A minibinder against a metal-dependent hydrolase from Tersicoccus sp. Bi-70

Target sequence: MRRSARRRRTISAVWQDGRIVVSVPASGTAAQEKAWVETMVARLTAQRDRQATEHGPEGLVARAEALSRRHLSGRARPTSIRWVANQSTRWGSATPSRGTIRLSTQLQGMPDWVIDYVLLHELAHLIEAGHGPRFQALLAGYPRLAEAKAFLEGASFAARRGLTGEHAED

Starting binder, 76 residues: MLWVRVIDENGDEELVRVLRFDQDGDIAEYVYPRNFTDAKFTLELPQPLPGYRPVGAEVELDDDEVRVRVRLAPAQ

Backbone model:
Amino acid sequence: MRRSARRRRTISAVWQDGRIVVSVPASGTAAQEKAWVETMVARLTAQRDRQATEHGPEGLVARAEALSRRHLSGRARPTSIRWVANQSTRWGSATPSRGTIRLSTQLQGMPDWVIDYVLLHELAHLIEAGHGPRFQALLAGYPRLAEAKAFLEGASFAARRGLTGEHAED
Amino acid sequence: MLWVRVIDENGDEELVRVLRFDQDGDIAEYVYPRNFTDAKFTLELPQPLPGYRPVGAEVELDDDEVRVRVRLAPAQ
Repeated sequence: MRRSARRRRTISAVWQDGRIVVSVPASGTAAQEKAWVETMVARLTAQRDRQATEHGPEGLVARAEALSRRHLSGRARPTSIRWVANQSTRWGSATPSRGTIRLSTQLQGMPDWVIDYVLLHELAHLIEAGHGPRFQALLAGYPRLAEAKAFLEGASFAARRGLTGEHAED
Repeated sequence: MLWVRVIDENGDEELVRVLRFDQDGDIAEYVYPRNFTDAKFTLELPQPLPGYRPVGAEVELDDDEVRVRVRLAPAQ
């Protein structure tokens, strides 16, 4: 008989640029762990310089909370939100049993009202699984619903065709 | 509401809601759902309180949760 046991590990923590960087390494030497921490600190510093926009991770959480409060009566309470580079699955997805939301990195750079639509759509899936009338009612109050859907349909079409800027002046 | 940013060894980011936060003097504890197995990752934790700085951390893992206990010192 084996009980689930907690494994306690003391891990290096580094204070960098107003945040705590903690690394939980796979097995490796102390030197390799130190090198990994230094690499990640450097990467985060460079990433911070690129992500000085309102679309950073903190902004995304605030937007999700505002959308849930405004459109879903606060009923959508995600456990995690993840940016994913894999576009094959759609612009977003939700796993209601885990409370997870995934957004495609290809949304980055699109208009805020398009990103907010995708985020609201996935938040609504934490409440209603299908796309039936109850799900549609959750989204009905979003001001630019039809425009956001049309934008994404166009983007999906272009992606399937492999268009890279050679389409007409549309 | 508190969130941690988890960055894996590939640089992919995930925002995870803190399930529990508690501070008792110079120790702050963050608990959030485990989304990984034995993999390298880096955490960006929210700053616990104004006037403090972290001086060390311990991480405890179980099947469902990550618990990070941060030691604090007054900010200089």

The site offered several stretches of exposed backbone. The binder's fifth strand paired with the target strand carrying Ile20, Val22 and Val24, and its sixth ran alongside an arginine-rich target loop around Arg9. Its second strand paired with target Thr79 and Ile81, beside a helical patch formed by target Pro57, Leu60 and Val61. All structures and outcomes described here were computed from a structural model, and none was verified by measurement.

Each trial was made on the best design so far, called the reference, and compared with it.

1. Following D38G/F41Y, predicted affinity for the target decreased relative to the starting design. Binder Asp38 had formed a salt bridge with target Arg7, while binder Phe41 had lain against target Val24 and paired with its backbone. The mutations removed a charge and added a hydroxyl at a nonpolar contact. Either could have been costly, but the variant could not be placed reliably, and the starting design was kept.

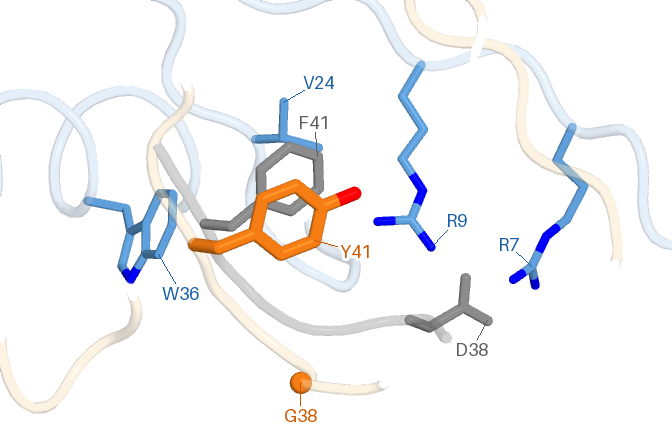
F41Y/D38G near target Arg7, Arg9, Val24 and Trp36, with old side chains gray, new ones orange and target residues blue. Here and below, any dashes link polar atoms that lie close in one sampled model; the text follows the consensus of the predictions, so the two can differ.

2. Within the binder, the K40I/T42N change decreased its modelled affinity. On the fifth strand, Lys40 had rested against target Pro25 and Trp36, and Thr42 against target Met40. Isoleucine lacks the reach of lysine, and asparagine is more polar than threonine and less suited to a strand. With no dependable model of the new complex, these remained possible explanations only.

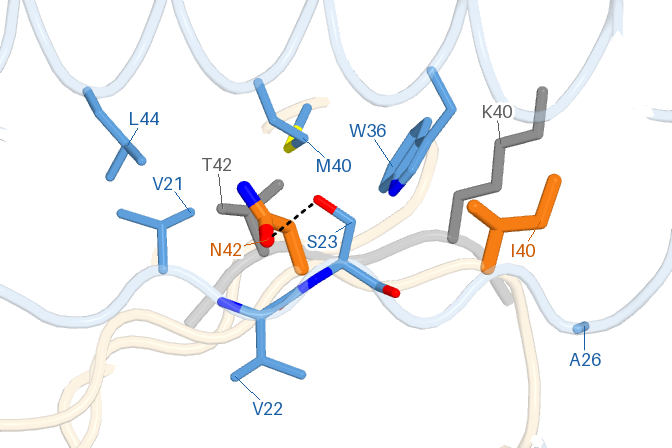
T42N/K40I with target residues including Ser23, Trp36, Met40 and Leu44.

3. In the L15Y/E60Q variant, the binder's predicted hold on the target was stronger. On the second strand, Tyr15 kept the backbone hydrogen bond to target Ile81 and covered target Leu60 and Val61, where leucine had met Pro57 and Val61. On the sixth, Gln60 gave up a salt bridge to target Arg6 and only grazed that loop. Elsewhere, binder Arg5 gained a hydrogen bond to target Gln47, and binder Glu44 no longer sat near the like-charged target Glu58. The broad ring plausibly suited the helical patch, although neither mutation was tested alone. The variant became the reference.

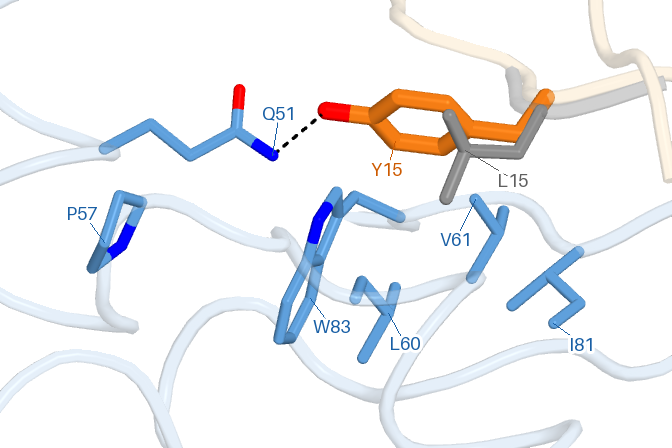
L15Y among target Pro57, Leu60, Val61, Ile81 and Trp83.

4. R5Q/G56N was a predicted regression from the reference. Arg5, on the binder's first strand, had supplied the hydrogen bond to target Gln47, and Gly56, on the sixth, had just brushed target Ala13. Glutamine may have been too short for that bond, or asparagine too large for the space around glycine. The variant's position was too uncertain to tell.

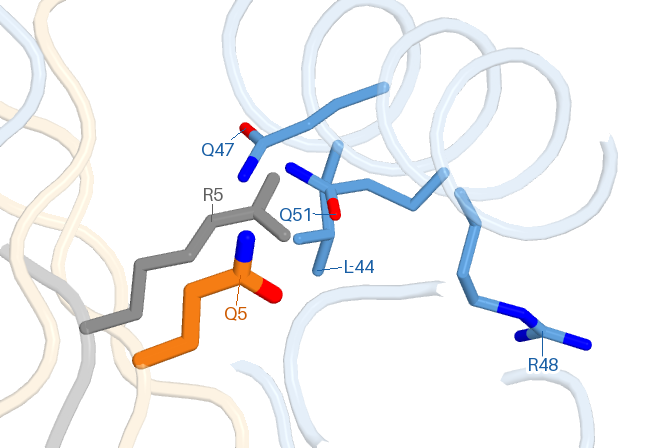
R5Q beside target Leu44, Gln47, Arg48 and Gln51.

5. W3F/Q47H was predicted to disfavor complex formation strongly. Trp3, on the binder's first strand, had contacted target Val61 and Pro78 and hydrogen-bonded to target Glu65. The binder's loop residue Gln47 had leaned on target Trp15. Phenylalanine offers less surface than tryptophan and no ring NH donor, which suggested one cause, but no credible complex emerged and the histidine may also have contributed.

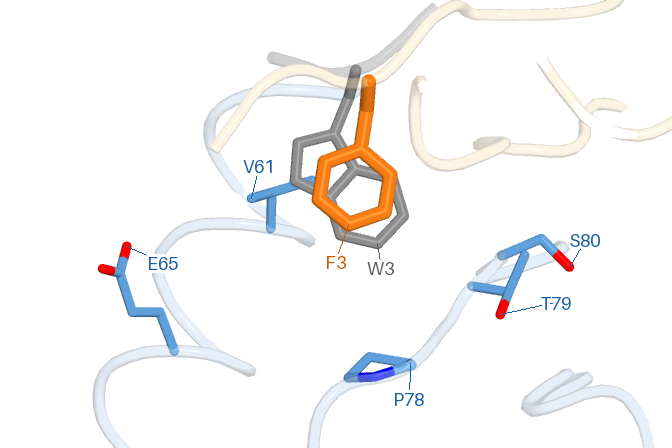
W3F near target Val61, Glu65, Pro78, Thr79 and Ser80.

6. Computed affinity fell sharply following E9D/Y15D. Binder Glu9, in a loop, had touched target Trp36, and binder Tyr15 had covered target Leu60 and Val61. The new contacts could not be established. A short carboxylate at binder position 15 would presumably have lost the nonpolar packing and been costly to strip of water, while the shorter Asp9 may have lost its own contact.

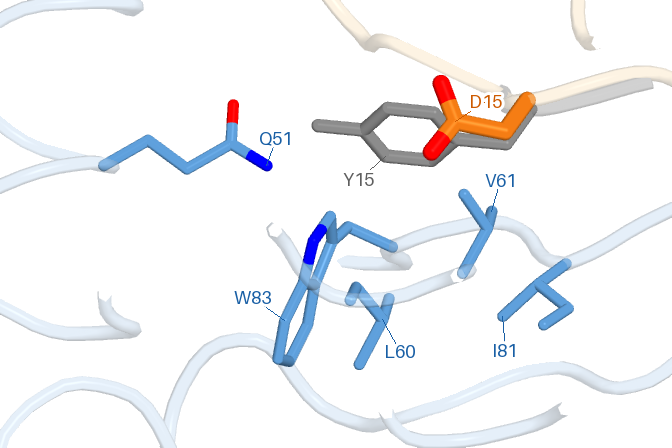
Y15D, overlaid on the reference pose, with target Leu60, Val61, Ile81 and Trp83.

7. The Y15V/A39G change greatly decreased the binder's expected affinity and left its placement unresolved. Valine is nonpolar and favors strands, but it probably could not span target Leu60 and Val61 as tyrosine had. Binder Ala39 had made only glancing contact with target Val24 and Ala26, so any harm from glycine more likely came from loosening the fifth strand.

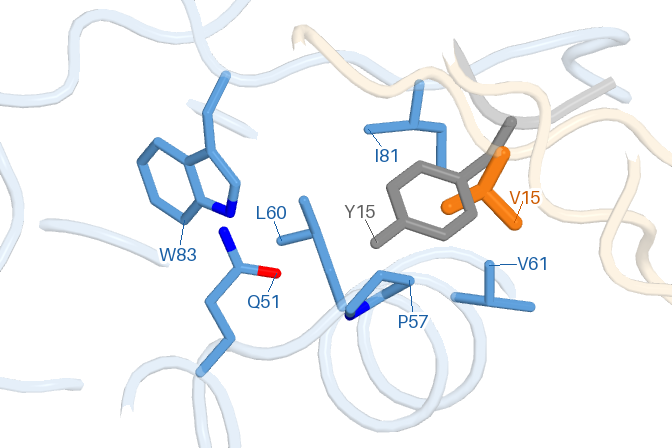
Y15V among target Pro57, Leu60, Val61, Ile81 and Trp83.

8. In the D8Y/L43I variant, the modelled hold on the target was much stronger. Tyr8, on the binder's first strand, lay against target Arg82, where aspartate had made a salt bridge. The binder also shifted: its Leu43 had paired with the backbone of target Val22, whereas Ile43 paired with target Ile20, two residues along. Binder Asp12 gained contacts with target Arg82 and Val84 and a hydrogen bond to the backbone of target Ala85. In exchange, binder Trp3 and Arg5 lost their hydrogen bonds, and binder Glu14 its salt bridge to target Arg82. Isoleucine, a β-branched strand former, may have favored the new register, but the gain belonged to the two mutations together. This variant became the reference.

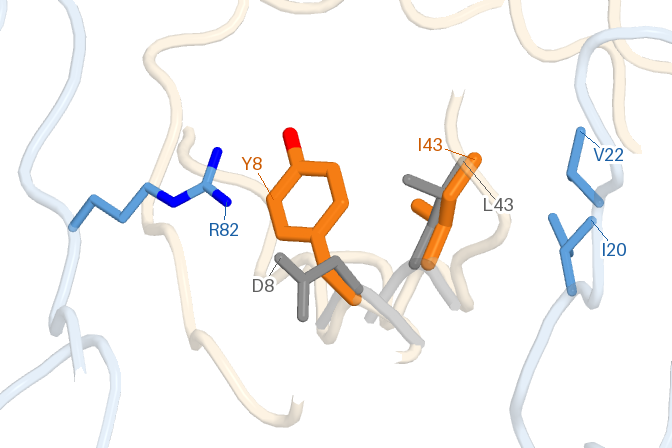
L43I/D8Y, with the two binders superposed, beside target Ile20, Val22 and Arg82.

9. I43W/P54Y was a large computed regression from the reference. Binder Trp43 pressed against target Ile20 and Val22 but lacked the backbone hydrogen bond that isoleucine had made. Binder Tyr54 met target Trp15, as proline had. Farther away, binder Gln60 lost its hydrogen bond to target Arg8 and its contact with target Thr10. The added bulk apparently did not repay the disturbed pairing.

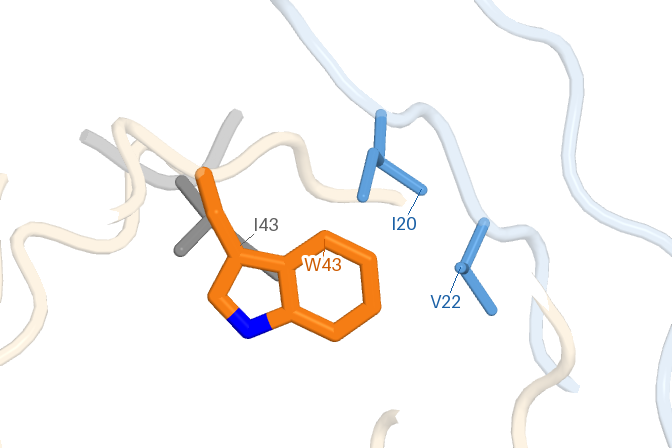
I43W beside target Ile20 and Val22.

10. E9G/R17L was expected to disfavor complex formation markedly. Binder Glu9 had by now scarcely reached the target. Arg17, on the binder's second strand, had hydrogen-bonded to the backbones of target Pro78 and Thr79 and rested on the latter. Leucine cannot donate a side-chain hydrogen bond, and glycine may have slackened the loop, though no trustworthy arrangement was obtained to check either idea.

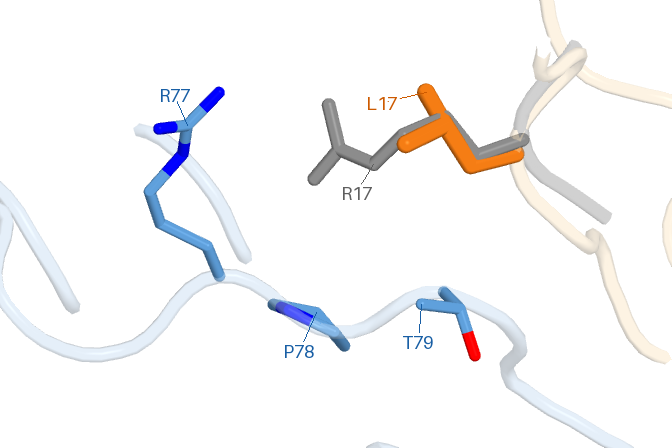
R17L, overlaid on the reference pose, with target Arg77, Pro78 and Thr79.

11. Following W3L/T42P, predicted affinity dropped steeply, and the binder found no well-defined position. Binder Trp3 had contacted target Val61 and Thr79, and binder Thr42 had contacted target Val21 and Leu44. Proline lacks an amide hydrogen and probably distorted the fifth strand between two residues paired with the target. Leucine also offered less surface than tryptophan.

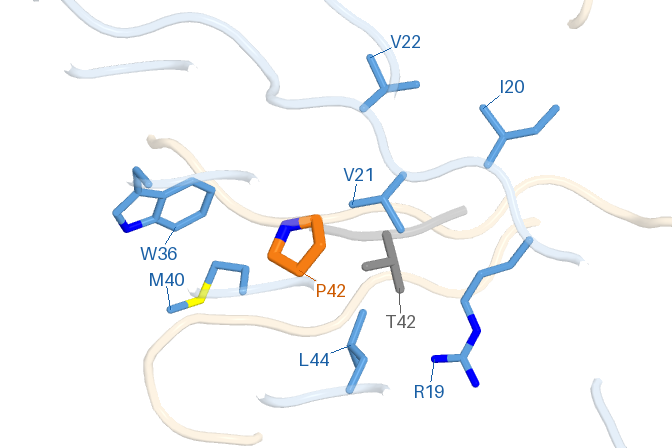
T42P with target residues including Ile20, Val21, Val22, Met40 and Leu44.

12. Within the binder, I43Y/R67Q greatly decreased modelled affinity. Arg67, on the binder's seventh strand, had sat against the like-charged target Arg8, so glutamine could in principle have eased a repulsion. Any such benefit was outweighed, perhaps because a large ring at binder position 43 upset the pairing with target Ile20, as suggested in trial 9. The new geometry was too doubtful to confirm this.

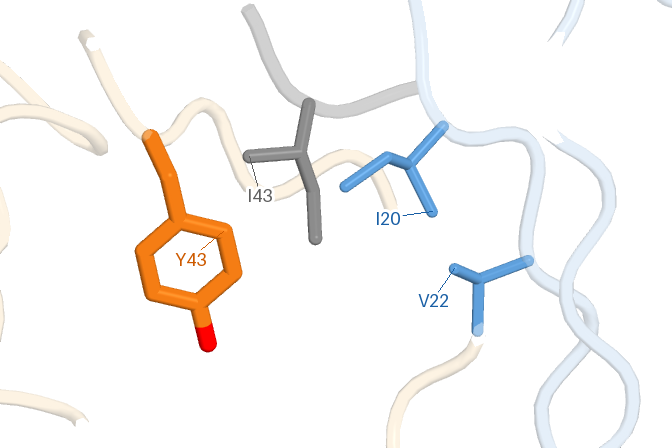
I43Y, overlaid on the reference pose, with target Ile20 and Val22.

13. In the R17Y/E44Q variant, the binder's predicted hold was weaker. Binder Tyr17 stayed paired with target Thr79 and reached target Val61, but lost the hydrogen bond to the backbone of target Pro78. On the binder's fifth strand, Gln44 touched target Arg19 and Val21 without the former salt bridge to Arg19. The binder shifted, and its Asp38 gained a salt bridge to target Arg82. The new contacts seemingly did not compensate for the lost ones.

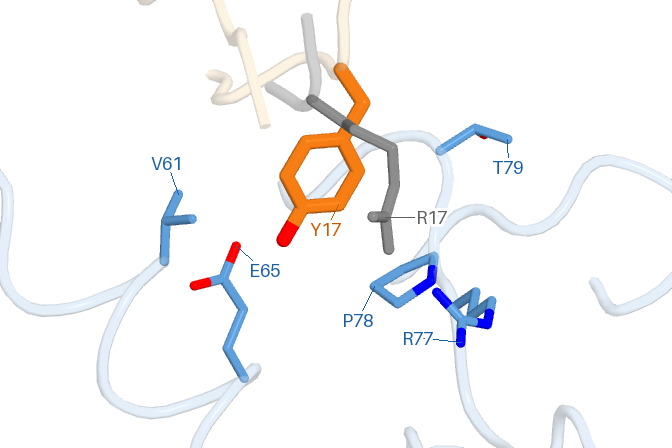
R17Y near target Val61, Glu65, Arg77, Pro78 and Thr79.

14. D12S/I43E was a severe predicted regression from the reference. Asp12, on the binder's second strand, had formed a salt bridge with target Arg82 and a hydrogen bond to the backbone of target Ala85. Serine could not supply that charge, while binder Glu43 would have brought one next to the nonpolar target Ile20 and Val22. Both were plausible liabilities, and the complex could not be modelled with confidence.

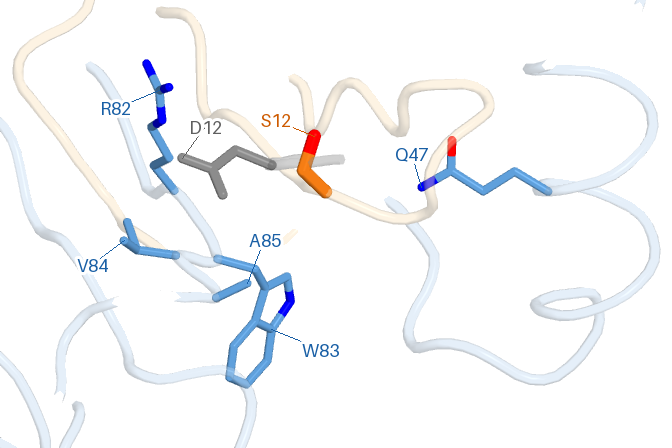
D12S, overlaid on the reference pose, with target Arg82, Trp83, Val84 and Ala85.

15. Y15L/E44D was predicted to disfavor complex formation. Binder Leu15 retained the contacts of tyrosine with target Pro57, Leu60, Val61 and Ile81, and binder Asp44 retained the salt bridge to target Arg19. The local contacts therefore did not explain the result. Changes elsewhere were mixed: binder Glu13 no longer lay against target Trp83, for example, while binder Asp38 gained a salt bridge to target Arg82.

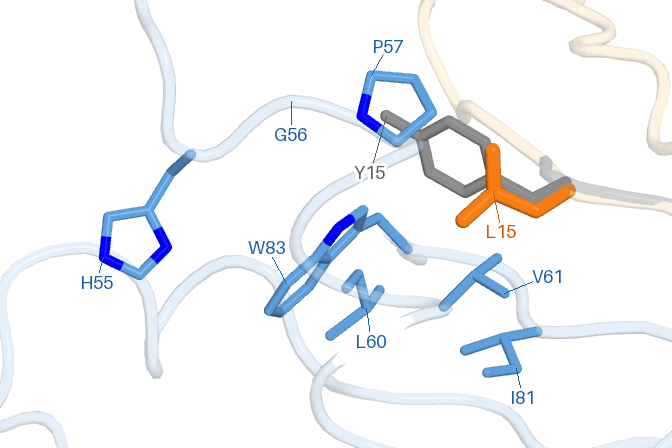
Y15L among target Pro57, Leu60, Val61, Ile81 and Trp83.

The best design was that of trial 8, which carried D8Y/L15Y/L43I/E60Q. It was predicted to bind far better than the starting design, through a confidently modelled interface.

Final sequence: MLWVRVIYENGDEEYVRVLRFDQDGDIAEYVYPRNFTDAKFTIELPQPLPGYRPVGAEVQLDDDEVRVRVRLAPAQ

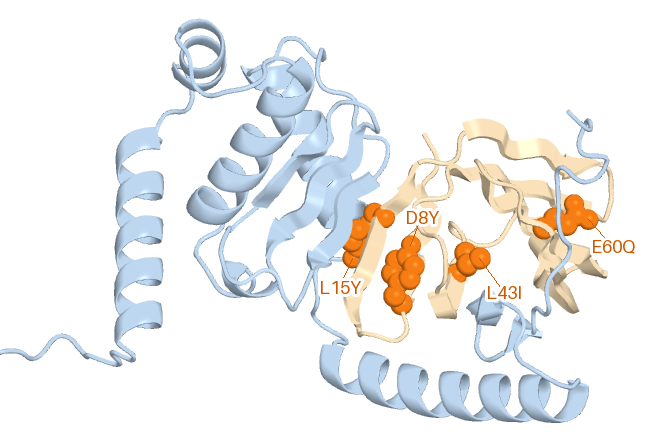
The whole final complex, with the target pale blue, the binder pale orange and side chains that differ from the start as orange spheres.

The predictions favored a binder that paired with the target backbone along three segments. Binder Glu13, Tyr15 and Arg17 paired with target Trp83, Ile81 and Thr79; binder Ala39, Phe41 and Ile43 with target Val24, Val22 and Ile20; and binder Val59 and Leu61 with target Ile11 and Arg9.

Side-chain preferences were inferences, since mutations always came in pairs. The favored binder had large aromatic residues at positions 3 and 15 for the patch around target Val61, and compact β-branched residues at 42 and 43 along the nonpolar target strand. Its Asp12 and Glu44 answered target Arg82 and Arg19, its Tyr8 lay against the first of those arginines, and its Arg17 donated a hydrogen bond to the backbone of target Pro78. The predictions disfavored variants with aromatic bulk or an acid at binder position 43, smaller side chains at 3 or 15, no arginine at 17, or proline or glycine in the fifth strand.